Scientist: A glutamate flanked by aromatic side chains marks this site on our target, a HEAT repeat domain-containing protein from Rickettsia asembonensis.

The target sequence is: MIMSEEEHKNHPDIIDLPEWERTFYYLIYVGRYEDYDYAIDYLTKNLRNPEELIQAGAIEAISLLVNRFYNIKEDLILPLLLKNLKSTNEKILNVTLETLGDIAHYVPRLKRKICLAHYLLKVFQNIL

The starting nanobody, numbered sequentially like the target, is: EVQLVESGGGLVQAGGSLRLSCVASGITYKSSFLAWYRQPPGNERDWVATIYSDTISYADSVKGRFTVSRDNAKNTLYLQMNSLEPEDTATYYCWDIRGFIWGQGTLVTVSS

Predicted starting complex, target first:
């Protein structure tokens, strides 16, 4: 009973949704249920996806992953998330801020780094 | 615990309007990915609409007649249904895609 990505995206409950919404569904499934190594690899590949709503789904799924494992590969994940603090896309900015908040909450050793980066980038945005 | 409760269903004449509500507890709607589905009597559930942030998608069968909105302060998702047809008769469900949670449903009957 192992379901592939394609089998998940073709689930009868979601098959009629637009493609990006089915991909979003699978991103959430990955963050909530898949193994850590698979989830980190899959979500990282989508953190810079050019489709903004898929990118948003990947960012949100990181929050779900952190809620399960209380850990992330921060050397890989944090630089990708912190780049989004400069985004002019409000969807991406908002979901990034929420996910960084969850990381800071569930992985307290990263809280100071996250809060400082957020503060500094907020100062830069106000100057520009 | 997440719960979704639909309301606003009832009997309406063809051409009429109804507004359905879905009230959530245990989630915040601001970043939630929510959907409306309907199940006509004796048939499978059909997708009606989805909303994520300010992005809304509609099934072709309801475009121009149905409008989704939400009130984040009330944790409530709305479905405004206009120009109702007998084919819109169904039990309407809201679904939280993020949490994989279905509501109990509210029955809409459109008579000719």
């Amino acid at each position: 009973m192992i379901m592939s990505e394609e089998e998940h995206k073709n689930h009868p409950d979601i098959i009629d949704l637009p493609e990006w919404e089915r991909t979003f569904y699978y991103l959430i499934y990955v963050g909530r249920y898949e193994d850590y190594d698979y989830a980190i690899d899959y979500l990282t590949k989508n953190l810079r996806n050019p489709e903004e709503l898929i990118q948003a789904g990947a960012i949100e799924a990181i929050s779900l992953l952190v809620n399960r494992f209380y850990n992330i590969k921060e050397d890989l994940i944090l630089p990708l998330l912190l780049k989004n603090l400069k985004s002019t896309n409000e969807k991406i900015l908002n979901v990034t801020l929420e996910t960084l908040g969850d990381i800071a909450h569930y992985v307290p050793r990263l809280k100071r780094k996250i809060c400082l980066a957020h503060y500094l980038l907020k100062v830069f945005q106000n100057i520009l | 615990e997440v719960q979704l409760v639909e309301s606003g269903g009832g009997l309406v004449q063809a051409g009429g309007s109804l507004r359905l509500s879905c009230v959530a507890s245990g989630i915040t709607y601001k970043s939630s990915f929510l959907a409306w589905y309907r199940q006509p009597p004796g048939n499978e559930r059909d997708w009606v609409a989805t909303i994520y942030s300010d992005t809304i998608s509609y099934a072709d069968s309801v475009k121009g007649r149905f409008t989704v909105s939400r009130d984040n302060a009330k944790n409530t998702l709305y479905l405004q249904m206009n120009s109702l047809e007998p084919e819109d008769t169904a039990t309407y469900y809201c679904w939280d895609i993020r949490g994989f949670i279905w509501g109990q449903g509210t029955l809409v009957t459109v008579s000719s």

Colleague: That is the target's Glu21, near its Phe24 and Tyr25. Every structure and binding effect we discuss is a computed prediction, not a measurement. Each candidate carries one binder mutation and is compared with the template, the best design so far.

Scientist: True or false: Arg98Tyr, in CDR3, would favor binding.

Colleague: False; it is predicted to disfavor binding strongly. Arginine forms a salt bridge with the target's Glu60, which tyrosine cannot do, and the candidate finds no reliable binding position.

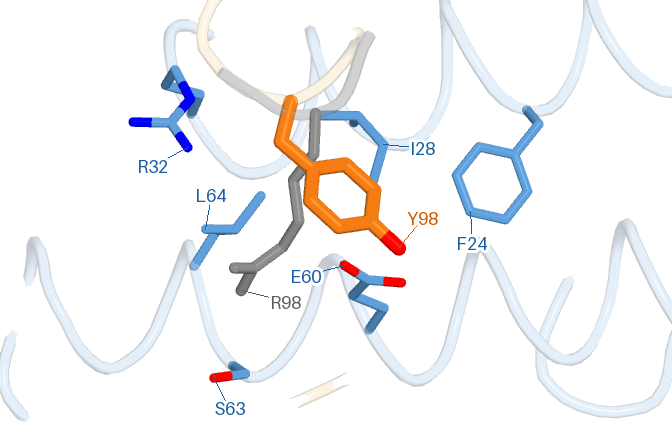
Arg98Tyr near the target's Arg32 and Glu60, with the old side chain gray, the new one orange and target residues blue. Here and below, any dashes link polar atoms that lie close in one sampled model; a bond that most other predictions lack is treated as absent in the text.

Scientist: Should Thr55Ser, in CDR2, keep, gain or lose binding?

Colleague: It is likely to lose binding. Threonine rests against the target's Leu53 and hydrogen-bonds to Lys91. Serine's contacts are uncertain, but it keeps the hydroxyl, so the missing methyl may matter.

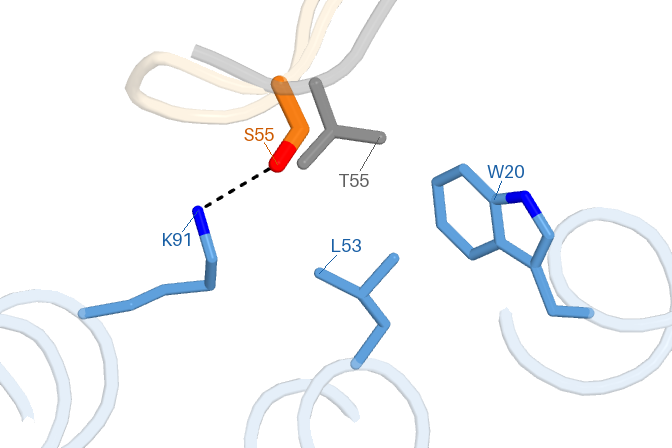
Thr55Ser near the target's Leu53 and Lys91.

Scientist: Does Thr50Arg, also in CDR2, make the binder stickier?

Colleague: No, it is predicted to be far less sticky, with no dependable placement. Threonine hydrogen-bonds to the target's Glu21. Arginine has a complementary charge but is probably too long here.

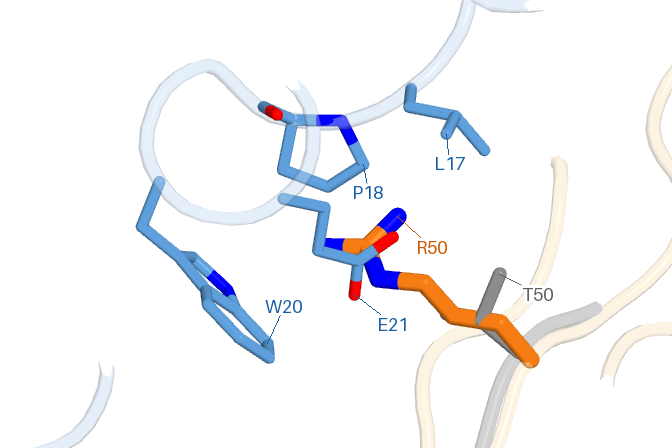
Thr50Arg near the target's Leu17 and Glu21.

Scientist: Is binding preserved with Ile97Phe, in CDR3?

Colleague: Preserved and improved, in the prediction, so this becomes the template. Isoleucine touches the target's Tyr25, while phenylalanine also reaches Leu17, apparently filling a hydrophobic space better. The binder's Arg98 adds contacts with the target's Ser63 and Leu64.

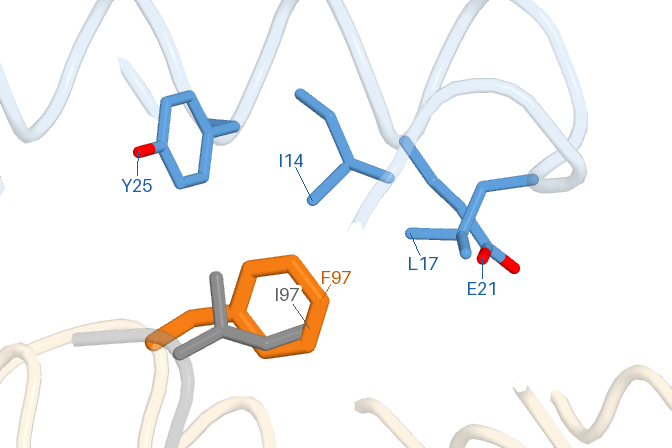
Ile97Phe near the target's Leu17 and Tyr25.

Scientist: Is Phe97Tyr predicted to be the better binder?

Colleague: No, far worse, and its placement is uncertain. The added hydroxyl may be unwelcome where the ring meets the target's Leu17 and Tyr25.

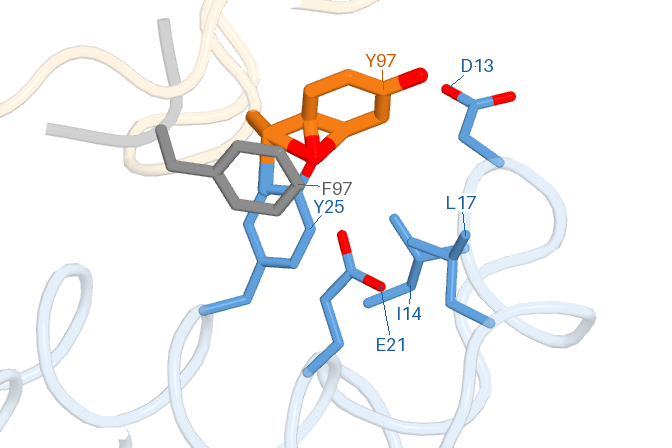
Phe97Tyr near the target's Leu17, Glu21 and Tyr25.

Scientist: True or false: Ser57Tyr, in CDR2, would favor binding.

Colleague: False; the prediction is a large loss, with no convincing complex. Serine hydrogen-bonds to the target's Glu21, and tyrosine probably carries its hydroxyl too far out to substitute.

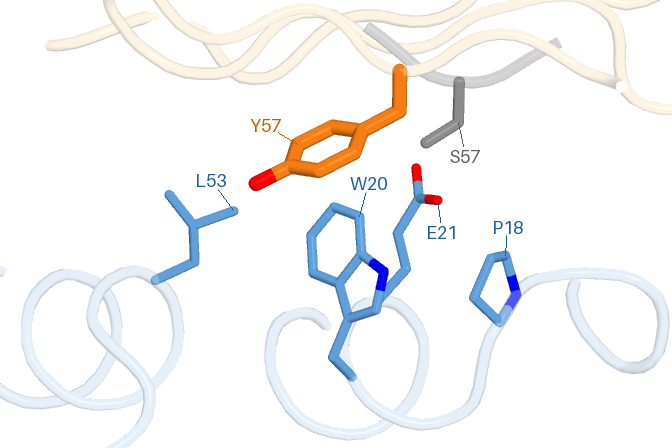
Ser57Tyr near the target's Pro18 and Glu21.

Scientist: Would you expect Arg98Trp to keep, gain or lose binding?

Colleague: It is likely to lose a great deal. The binder docks differently, with tryptophan against the target's Phe24, Tyr25, Ile28 and Arg32. That packing apparently cannot replace arginine's bonds to Glu60 and Ser63.

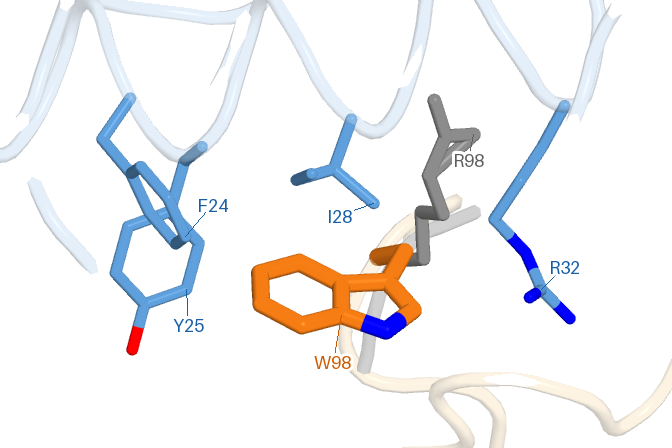
Arg98Trp near the target's Phe24, Tyr25, Ile28 and Arg32, with the old binder laid onto the new pose.

Scientist: Does Gly99Leu, in CDR3, make it stickier?

Colleague: No, about equally sticky by prediction, so glycine stays. Both residues only graze the target's Arg32.

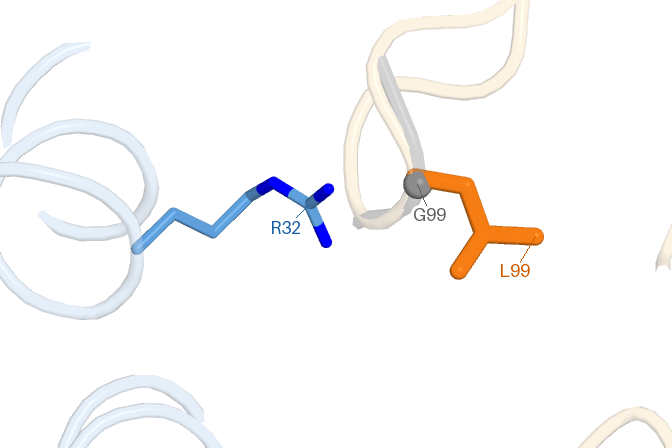
Gly99Leu near the target's Arg32.

Scientist: Is binding preserved with Phe100Ser, next along the loop?

Colleague: No, predicted binding is sharply reduced, and no clear complex emerges. Phenylalanine nestles among the target's Tyr25, Ile28, Tyr29, Arg32 and Tyr33, which serine is probably too short to engage.

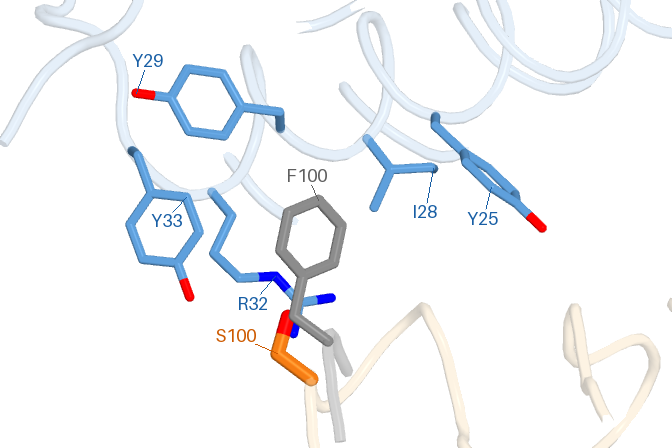
Phe100Ser near the target's Tyr25, Ile28, Tyr29, Arg32 and Tyr33.

Scientist: Is Phe100Tyr predicted to bind better?

Colleague: No, far worse, again without a trustworthy placement. The ring remains, so the hydroxyl may crowd that same patch, though this is a guess.

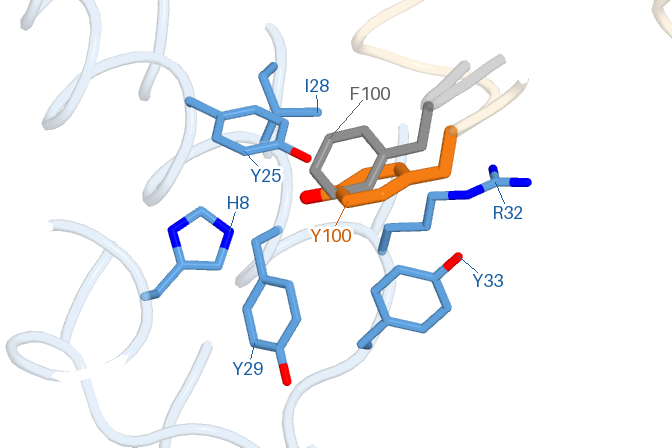
Phe100Tyr near the target's Tyr25, Tyr29 and Tyr33.

Scientist: True or false: Ser57Arg would favor binding.

Colleague: False; it is predicted to disfavor binding. Arginine trades serine's hydrogen bond to the target's Glu21 for a salt bridge and touches Pro18. However, the binder's Tyr52 loses the target's Phe24 and Glu60, and its Thr50 loses Leu17. Bulk here seems to disturb the neighbors.

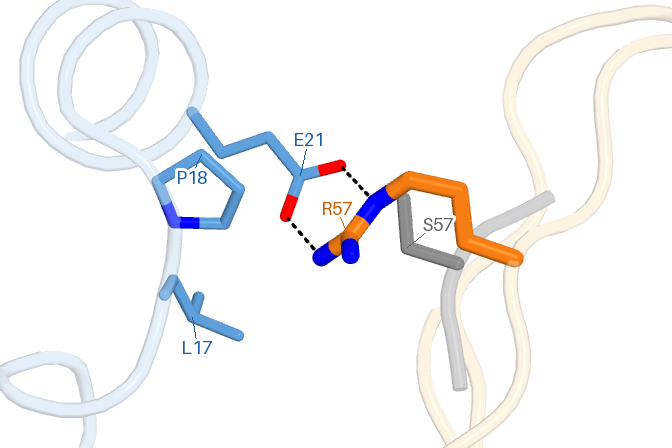
Ser57Arg near the target's Pro18 and Glu21.

Scientist: Should Arg98Val keep, gain or lose binding?

Colleague: It is likely to lose binding. The binder shifts, putting valine against the target's Ile28 and Tyr29. Like the aromatic replacements, valine cannot form a salt bridge with Glu60, suggesting that charge helps anchor this loop.

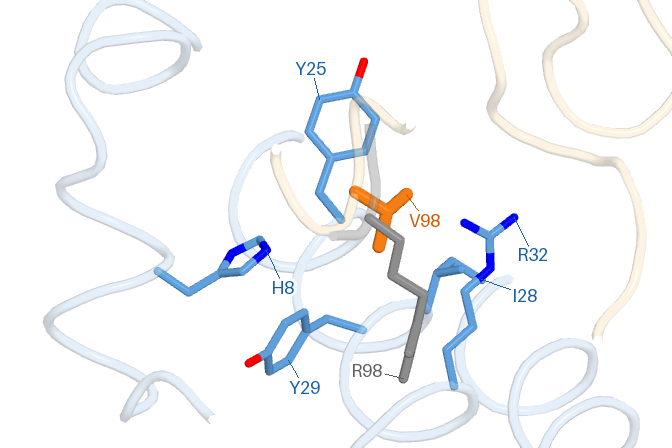
Arg98Val near the target's Ile28 and Tyr29, with the old binder laid onto the new pose.

Scientist: Does Tyr29Arg, in the binder's CDR1, make it stickier?

Colleague: Yes, it is predicted to be stickier and becomes the template. Tyrosine has no lasting contact, whereas arginine forms salt bridges with the target's Glu60, Glu98 and Asp102 and hydrogen-bonds to Thr99. A long, positive side chain seems well suited to this acidic cluster.

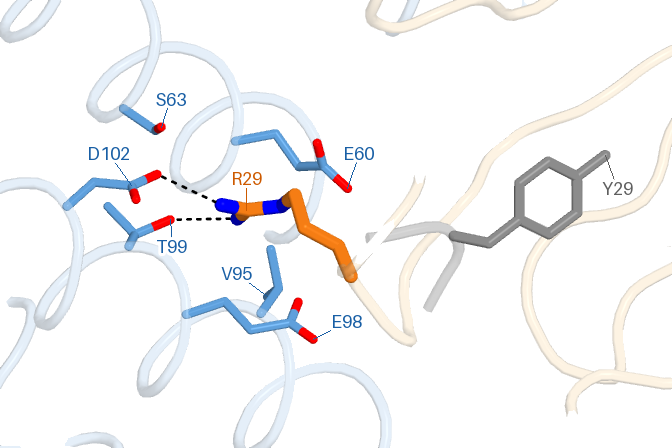
Tyr29Arg near the target's Glu60, Glu98, Thr99 and Asp102.

Scientist: Is binding preserved with Phe100Glu?

Colleague: Yes, essentially preserved in the prediction, though phenylalanine stays. Glutamate gives up most of the ring's packing but hydrogen-bonds to the target's Tyr25 and Tyr33 and forms a salt bridge with Arg32, which may compensate. The template has changed since serine and tyrosine were tried, so those comparisons are imperfect.

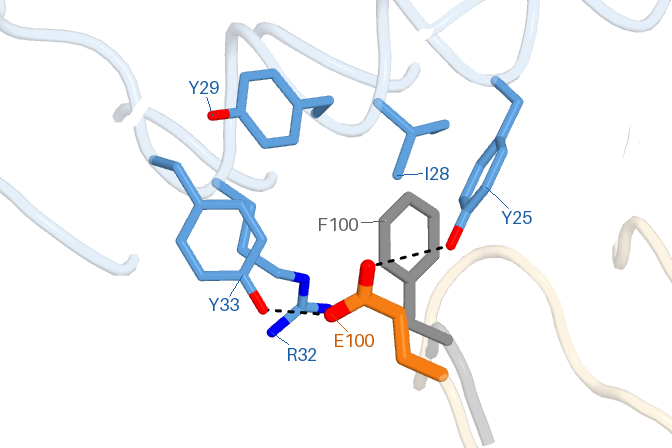
Phe100Glu near the target's Tyr25, Arg32 and Tyr33.

Scientist: On this template, is Phe97Tyr predicted to be better?

Colleague: No, worse. The ring still meets the target's Leu17 and Tyr25, but the hydroxyl gains no bond. The binder's Thr50 and Ser57 also slip off the target's Leu17 and Pro18, respectively.

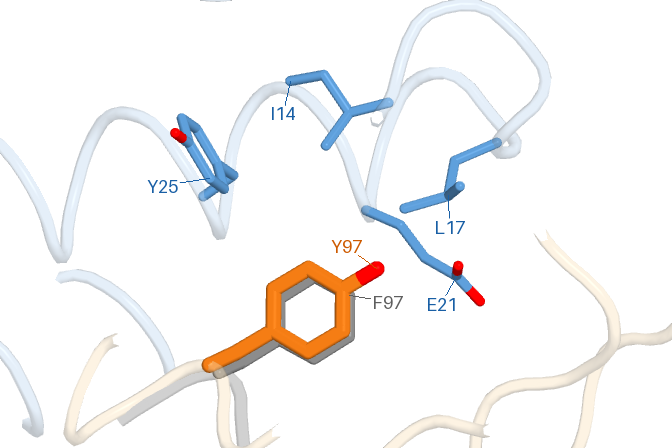
Phe97Tyr near the target's Ile14, Leu17 and Tyr25.

Scientist: True or false: Gly99His would favor binding.

Colleague: False; predicted binding is about unchanged, and glycine stays. Like glycine and leucine, histidine only brushes the target's Arg32.

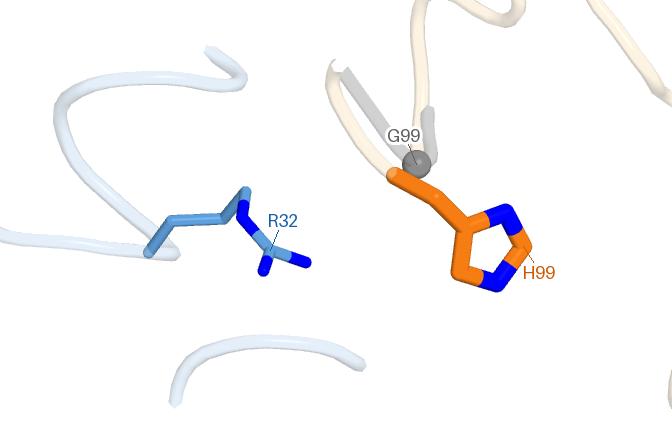
Gly99His near the target's Arg32.

Scientist: Is Phe33Ala, in CDR1, expected to keep, gain or lose binding?

Colleague: It is likely to lose heavily. Phenylalanine covers the target's Trp20, Glu21 and Phe24, while alanine reaches only Phe24. The binder's Arg29 also loses its salt bridge to the target's Glu60, so the ring may brace the wider interface.

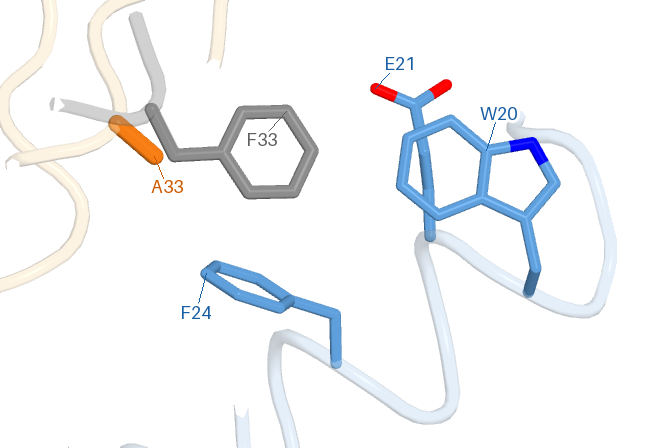
Phe33Ala near the target's Trp20, Glu21 and Phe24.

Scientist: Does Ser31His, also in CDR1, make it stickier?

Colleague: Yes, stickier by prediction, making it the template. Serine hydrogen-bonds to the target's Glu60 and Glu98; histidine instead bonds to Glu90 and leans on Lys91. The binder's Lys30 gains a salt bridge to that Glu90, and its Arg29 bonds to the target's Ser63. These gains seem to outweigh some lost packing by the binder's Phe33 and Tyr52.

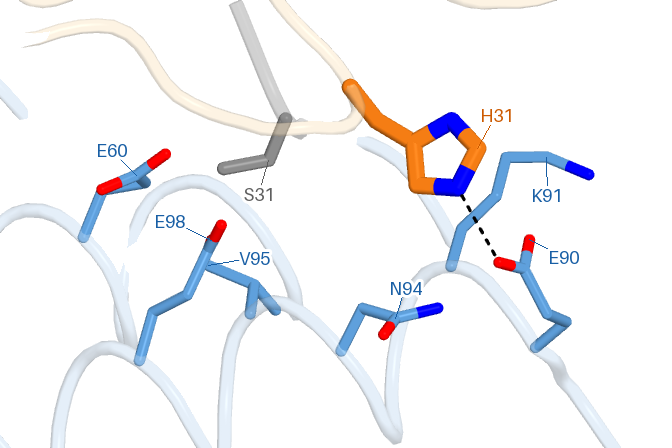
Ser31His near the target's Glu60, Glu90, Lys91 and Glu98.

Scientist: Is binding preserved with its neighbor mutated, Lys30Arg?

Colleague: Yes, predicted binding is essentially preserved, and lysine stays. Arginine keeps the contacts with the target's Asn94 and Glu98 but loses the Glu90 salt bridge. The binder's His31 switches from the target's Glu90 to Asn94, perhaps an even trade.

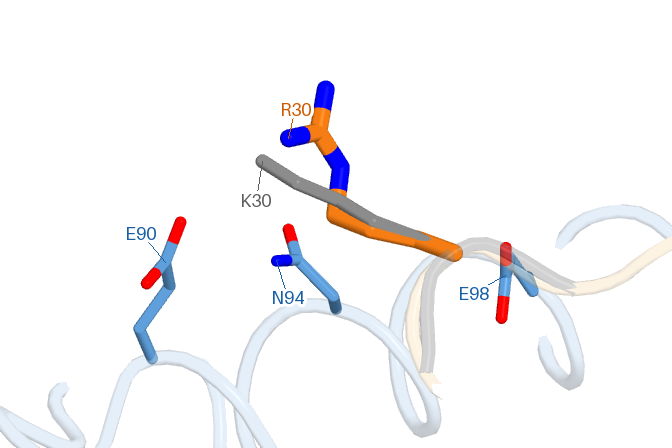
Lys30Arg near the target's Glu90, Asn94 and Glu98.

Scientist: Which design is best overall?

Colleague: The one carrying Ile97Phe, Tyr29Arg and Ser31His. It is predicted to bind far better than the start, with a confidently modelled interface.

Its sequence is: EVQLVESGGGLVQAGGSLRLSCVASGITRKHSFLAWYRQPPGNERDWVATIYSDTISYADSVKGRFTVSRDNAKNTLYLQMNSLEPEDTATYYCWDFRGFIWGQGTLVTVSS

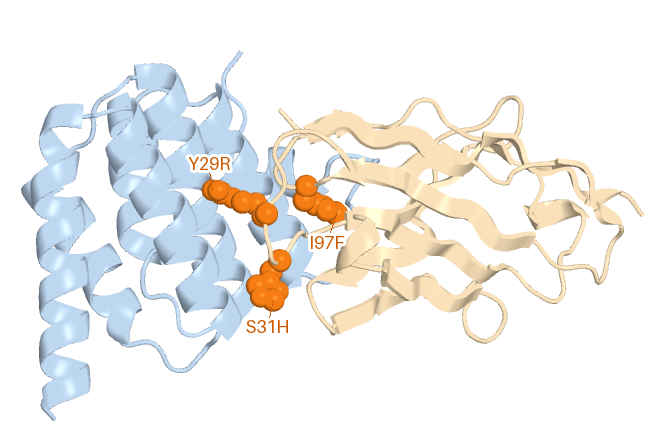
The final complex, with the target pale blue, the binder pale orange and side chains that differ from the start as orange spheres.

Scientist: What does this target want from a binder?

Colleague: The predictions favor arginines at binder positions 29 and 98, facing the target's acidic cluster of Glu60, Glu98 and Asp102, and histidine at 31, reaching its Glu90. They favor phenylalanines at 33 and 97, against the surface around the target's Phe24, and at 100, beside its Tyr25 and Tyr33, where glutamate does about as well. Small hydroxyl side chains suit 50 and 57, which bond to the target's Glu21, and threonine beats serine at 55. Position 99 is tolerant, and 30 accepts lysine or arginine. The predictions argue against uncharged replacements at 98, bulk at 50 or 57, tyrosine at 97 or 100, and very small side chains at 33 or 100.